Nanobody substitutions against a putative PIN-family toxin

A methionine on one of the target's helices lies among several hydrophobic side chains of the starting nanobody. The target is a putative toxin-antitoxin system toxin component of the PIN family.

Target sequence: MERNGARLRKPRLVLDTNVWISALLNKNGAPFRIVSRYSNGEIEIITSEALLEELREVLSRRRFEQKYRITREDIEAYTAMIRQRAVVVETTGGVFGCEDPDDDVAIETAIKGRADAVVSGDAHLTGDYNLVALLN

Starting nanobody: QVQLVESGGGLVQAGGSLRLSCAASGYTDSINLMGWYRQAPGKERELVAGIFGSGDLTYYADSVKGRFTISRDNAKNTVYLQMNSLKPEDTAVYYCAALDLGIDPRRYWGQGTQVTVSS

Structure prediction before any mutation:
């Protein structure tokens, strides 16, 4: 619904690393549908070099090559595809040794990029995912 | 199974253009990443351009940026590589590839099409 009286306002989303991985691996899941809307210009993706590096690191783990035949070239292409279309914000890594750091990069990216939400999922490669809205 | 059929290669003068096509057929529902690779004599095969899903997310090697354009016709499951401002260095066998990430993940390759750019 785009009835704010001015312009179409695209949702501005940060996708966590597991969402990007799930979109790559499964065309039939909700993560792929979100990335398809981004590809079609229906949403805006906010990311950072830190998140892209995390994605690259996770996809480089041996199980993705062994099970899915994903090569280094595939990983570089996928991360470059994201970087070319996304809004890339700077992060400082201002989070230090506090609580769970797994979400720190995505949360900092969302704050710095003024995202509407962070989309997060369970760490399965074949399952569903949960949307975690960035409130406030 | 997936079959990839390439066409459009040939001999062209430097500065010219060619358009390669790669038609995918068979059970293609699980293919998320397609691309064009090339291999010149005595060199390793390299990824030239890639495309994800059904949208406009694309990748280009630095050596071809601004000259080559990858695109997709989703209705036909066909990927194109428009090659403009061709240089002798672009001479290679060009291969279409698809990464199928379904139940039995595998990479499919086309048979290759020769592109020769003469000075």

Numbering is sequential along each chain, with no antibody scheme applied. All structures and binding effects here come from computation, not experiment.

That methionine is Met81, contacted by the binder's Leu33 in CDR1 and Phe52, Leu57 and Tyr59 in CDR2. CDR1 also hydrogen-bonds to the target's Leu24 and Lys27, while CDR3 meets Leu24, Leu25, Tyr68 and Asp74. Every substitution below is in the binder, and each trial is compared with the template, the best design up to that point.

1. L33F + G55D + D56I + D100S is predicted to be strongly deleterious. In the template, Leu33 lies against the target's Asp74 and Met81, Asp56 grazes Ser39 and Arg85, and Gly55 and Asp100 make no steady contact. The variant has no reliable pose, so the loss cannot be traced to any one substitution.

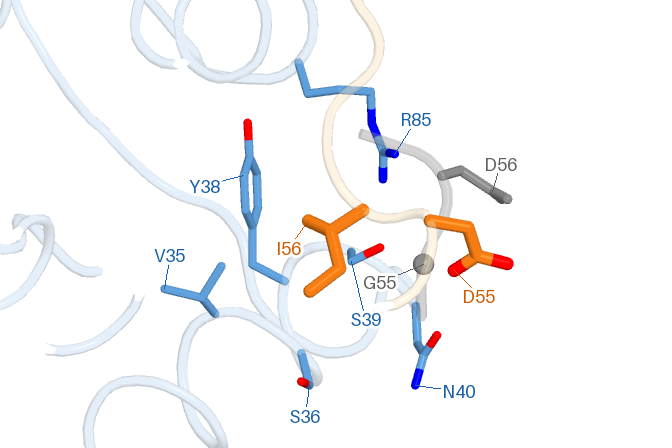
D56I and G55D overlaid on the template's pose, with old side chains gray, new ones orange and target residues, including Tyr38, Ser39 and Arg85, blue. Throughout, dashed lines are the polar contacts of just the one model drawn; the description keeps to bonds found in a majority of the models.

2. L57F is also predicted to be very harmful. Leu57 in CDR2 rests on the target's Tyr38, Met81 and Arg85, and with phenylalanine the complex is no longer modelled with confidence. The ring keeps the hydrophobic character but may be hard to accommodate with these neighbors.

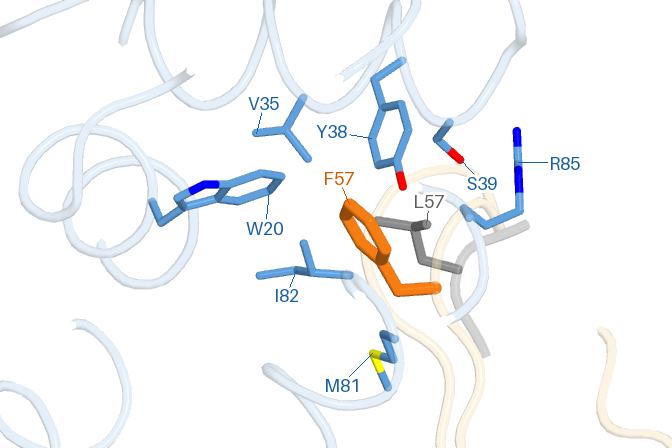
L57F overlaid on the template's pose, near target Val35, Tyr38, Met81 and Arg85.

3. With F52I + D56L + L57W + Y59F, the modelled interaction gets much weaker. No dependable pose emerges. Phe52 had filled a hydrophobic patch formed by the target's Leu24, Phe32, Val35, Tyr78 and Met81, and Tyr59 had covered Ala77, Ala80 and Met81. Shrinking residue 52 while enlarging 57 could spoil that fit, though neither is tested alone here.

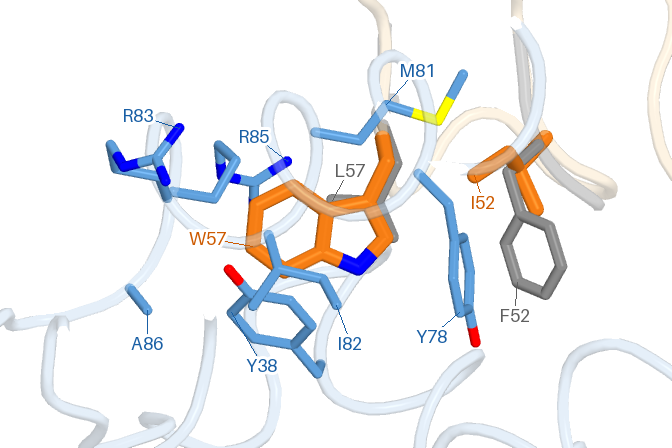
L57W and F52I overlaid on the template's pose, near target Tyr38, Tyr78, Met81 and Arg85.

4. N32D + R107T is predicted to do substantial harm. Asn32 in CDR1 hydrogen-bonds to the backbone of the target's Leu24, and Arg107 in CDR3 forms a salt bridge with Asp74. Aspartate lacks the amide hydrogen-bond donor and threonine lacks the charge, so either could account for the uncertain placement of this variant.

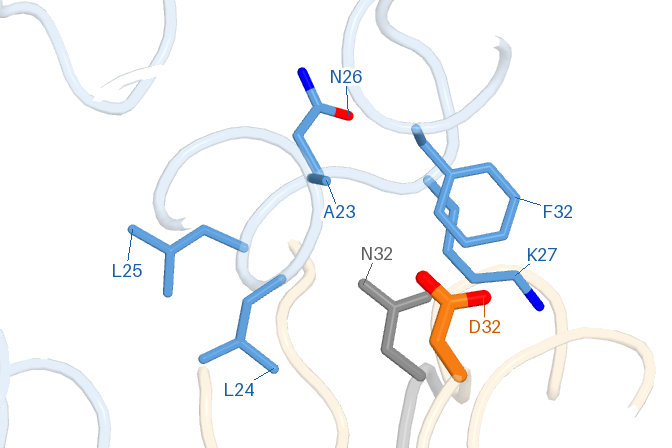
N32D overlaid on the template's pose, near target Ala23, Leu24 and Lys27.

5. N32F alone is predicted to be severely deleterious. The binder again finds no convincing pose. Asn32 sits against the target's Lys27 while bonding to the Leu24 backbone, and a bulky ring cannot supply that bond, which suggests the spot needs a compact polar group.

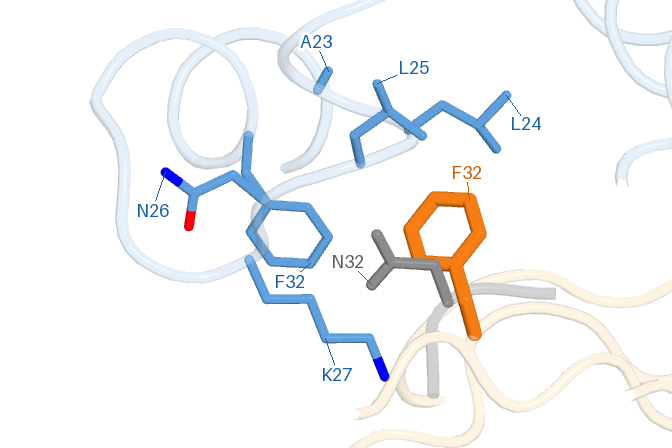
N32F beside target Ala23, Leu24, Lys27 and Phe32.

6. N32R + L33V makes the modelled interaction far weaker. Arginine can donate hydrogen bonds, but it is much longer than asparagine and would bring positive charge near the target's Lys27. Valine shortens the side chain that reached Asp74 and Met81. Without a trustworthy pose, both remain possible explanations, and the starting design is still the template.

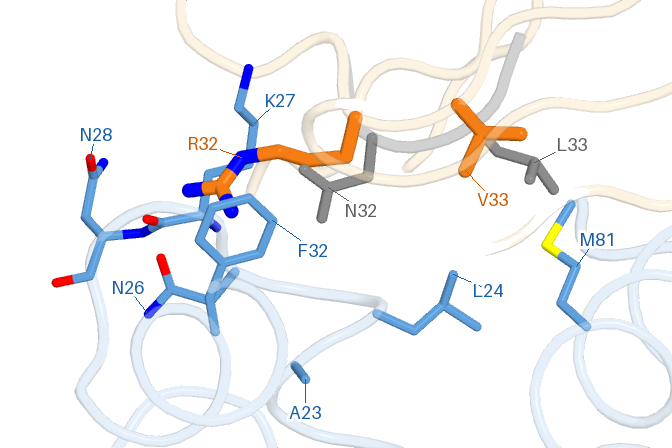
N32R and L33V overlaid on the template's pose, near target Leu24, Lys27 and Met81.

7. G55S is predicted to be beneficial. Gly55 in CDR2 has no stable contact, whereas serine just brushes the target's Ser39. So light a touch hardly explains the gain, although replacing a flexible glycine might steady the loop. This variant becomes the template.

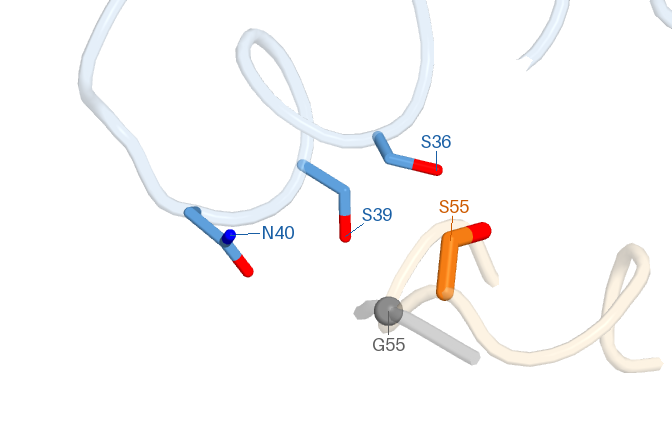
G55S beside target Ser36, Ser39 and Asn40.

8. With G50M + L101F, the modelled interaction gets stronger. Gly50 in CDR2 scarcely reaches the target's Met81, but methionine packs against both it and Ala77. In CDR3, Phe101 keeps the leucine's contacts with Leu24, Leu25 and Tyr68 and extends to Ile70. The binder's Asn32 also gains a hydrogen bond to the Ala23 backbone. Both substitutions plausibly cover more hydrophobic surface, and they are carried forward together, their shares unresolved.

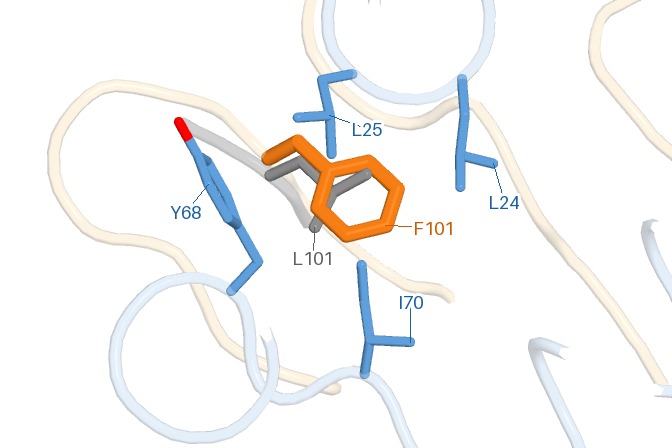
L101F among target Leu24, Leu25, Tyr68 and Ile70.

9. I31Y + T58I is predicted to be harmful. The backbone of Ile31 in CDR1 hydrogen-bonds to the target's Lys27, which Tyr31 only skims, although the binder's Ser30 picks up such a bond. Asn32 loses its Ala23 bond and its packing on Lys27, and Pro105 leaves Lys67. Residue 58 stays marginal to Met81 and Gln84, so a disturbed CDR1 is a plausible but unproven cause.

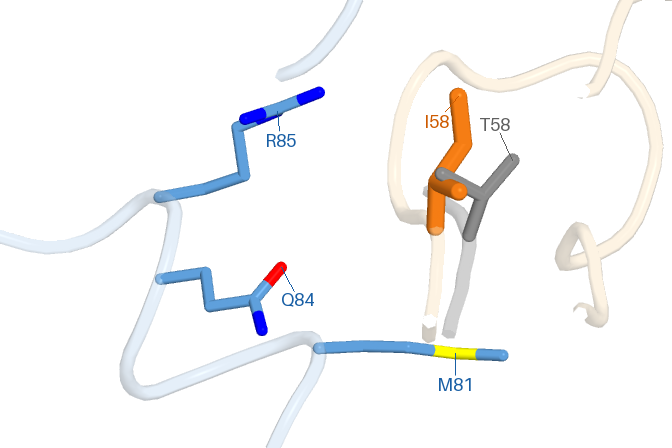
T58I beside target Met81, Gln84 and Arg85.

10. For F52R + R107Y, the prediction is strongly deleterious. No credible pose remains. Arginine would put a charge where Phe52 meets the target's Leu24, Phe32, Val35, Tyr78 and Met81. Tyrosine removes the charge from residue 107, which pairs with Asp74 and now also bonds to the Arg69 backbone. Either mismatch could be costly.

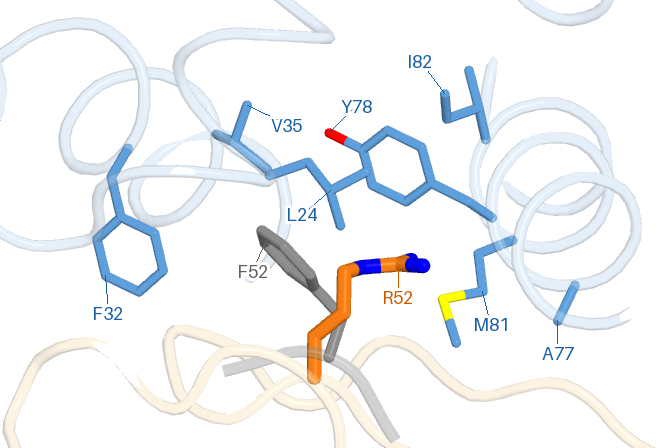
F52R overlaid on the template's pose, near target Leu24, Phe32, Tyr78 and Met81.

11. S55D + D56M + L57F + R106A is predicted to be helpful. Met56 keeps the aspartate's backbone hydrogen bond to the target's Arg85 and adds packing on Tyr38 and Ser39. Phe57 retains Tyr38 and Met81, trading Ser39 for Val35 and Arg85. The binder's Ser54 gains a hydrogen bond to Ser39, while Phe52 loses Val35. Asp55 only grazes Arg85, and residue 106 remains peripheral to Arg69. All four substitutions enter the template. Phe57 fared badly in trial 2, as did the set containing Asp55 in trial 1, so their effects probably depend on the surrounding residues.

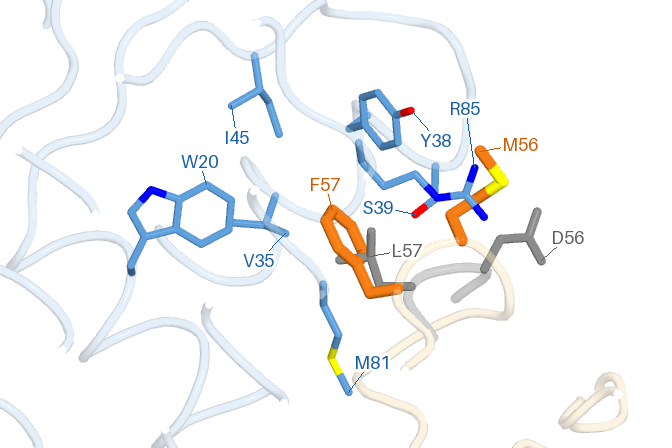
L57F and D56M beside target Val35, Tyr38, Ser39, Met81 and Arg85.

12. R107N weakens the modelled interaction. The shorter, neutral asparagine gives up both the salt bridge to the target's Asp74 and the hydrogen bond to the Arg69 backbone. New backbone bonds from the binder's Asp29 to Lys27 and Leu47 to Glu73 do not compensate. This isolates a contribution from Arg107, which stays.

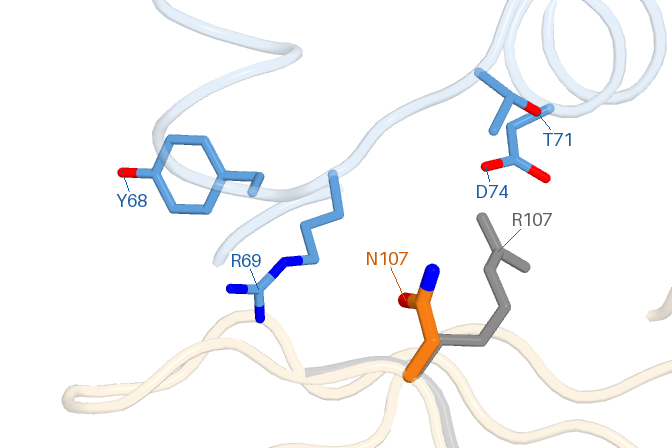
R107N near target Arg69, Thr71 and Asp74.

13. I31N + F57H + P105D + A106S is predicted to be highly deleterious. The variant cannot be placed with confidence. Polar residues replace Phe57, which lay on the target's Val35, Tyr38, Met81 and Arg85, and Pro105, which lay on Lys67 and Tyr68. Lost hydrophobic packing is a reasonable guess, but the change at Ile31, whose backbone bonds to Lys27, may also matter.

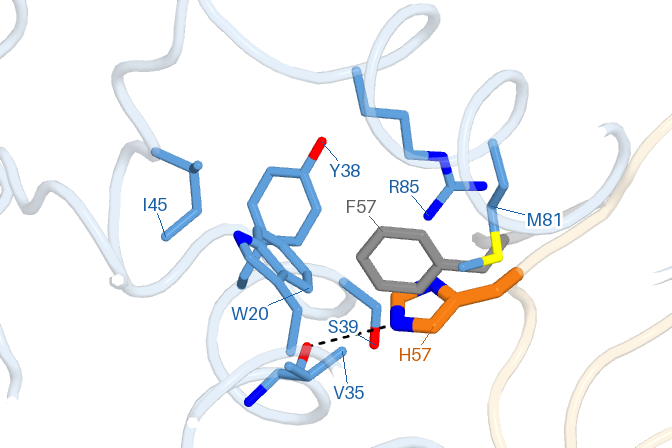
F57H overlaid on the template's pose, near target Val35, Tyr38, Met81 and Arg85.

14. L33M + I51V + F57I + T58I leaves the modelled interaction much weaker. Ile57 still reaches the target's Val35 and Met81 but loses Tyr38 and Arg85. The binder's Ser54 no longer bonds to Ser39, and Asn32 comes away from Phe32. Met33 meets Leu24 just as leucine did, Val51 drops a faint Met81 contact, and residue 58 stays peripheral. Losing the ring at 57 is the clearest change, though it is not isolated.

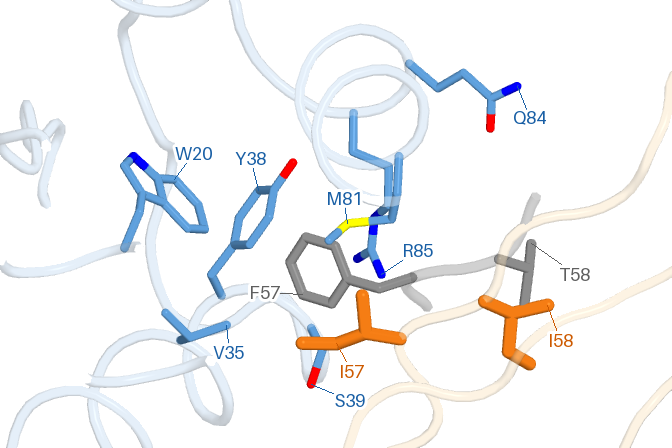
F57I and T58I near target Val35, Tyr38, Met81, Gln84 and Arg85.

15. P105T is predicted to be deleterious. Threonine in CDR3 keeps the contact with the target's Tyr68 and adds a backbone hydrogen bond to Arg69, but loses Lys67. In CDR1, a backbone bond to Lys27 passes from Thr28 to Asp29. Proline's packing, or the rigidity it lends the loop, seems worth more than the new bond.

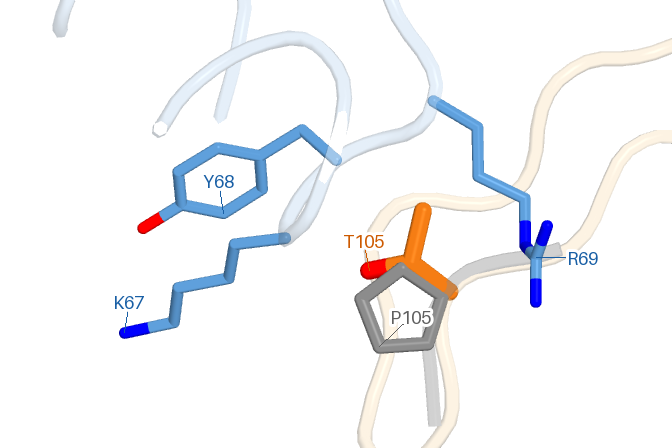
P105T beside target Lys67, Tyr68 and Arg69.

The best design is the template from trial 11, which differs from the start by G50M + G55D + D56M + L57F + L101F + R106A. It is predicted to bind far better than the starting nanobody, with a confidently modelled interface.

Final nanobody: QVQLVESGGGLVQAGGSLRLSCAASGYTDSINLMGWYRQAPGKERELVAMIFGSDMFTYYADSVKGRFTISRDNAKNTVYLQMNSLKPEDTAVYYCAALDFGIDPARYWGQGTQVTVSS

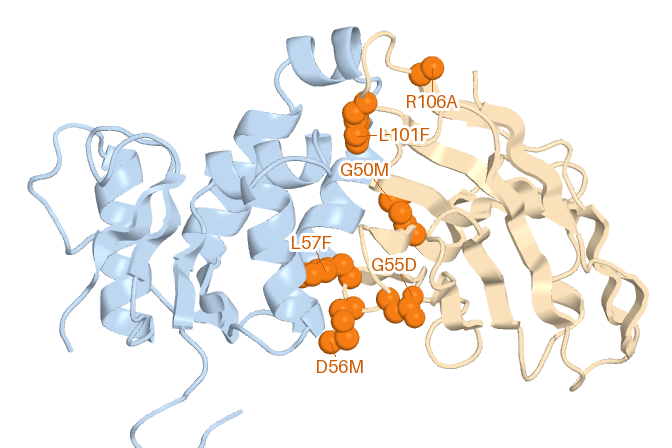
The final complex, with the target pale blue, the binder pale orange and side chains that differ from the start as orange spheres.

For this target, the predictions favor broad hydrophobic cover around Met81, supplied by the binder's Met50, Phe52, Phe57 and Tyr59, with Met56 extending onto Tyr38 and Ser39. Phe57 is favored only in its later setting. In CDR3, they favor a large hydrophobic residue at 101 against the target's Leu24, Leu25, Tyr68 and Ile70, and proline at 105 against Lys67 and Tyr68.

The favored polar anchors are the binder's Asn32, a compact amide facing the Ala23 and Leu24 backbone, and Arg107, long and positive enough to pair with Asp74. The predictions argue against bulk at 32 or a neutral residue at 107. On the weaker evidence of combined substitutions, they also discourage charge at 32 or 52, a smaller side chain at 52, and a polar or smaller replacement for Phe57.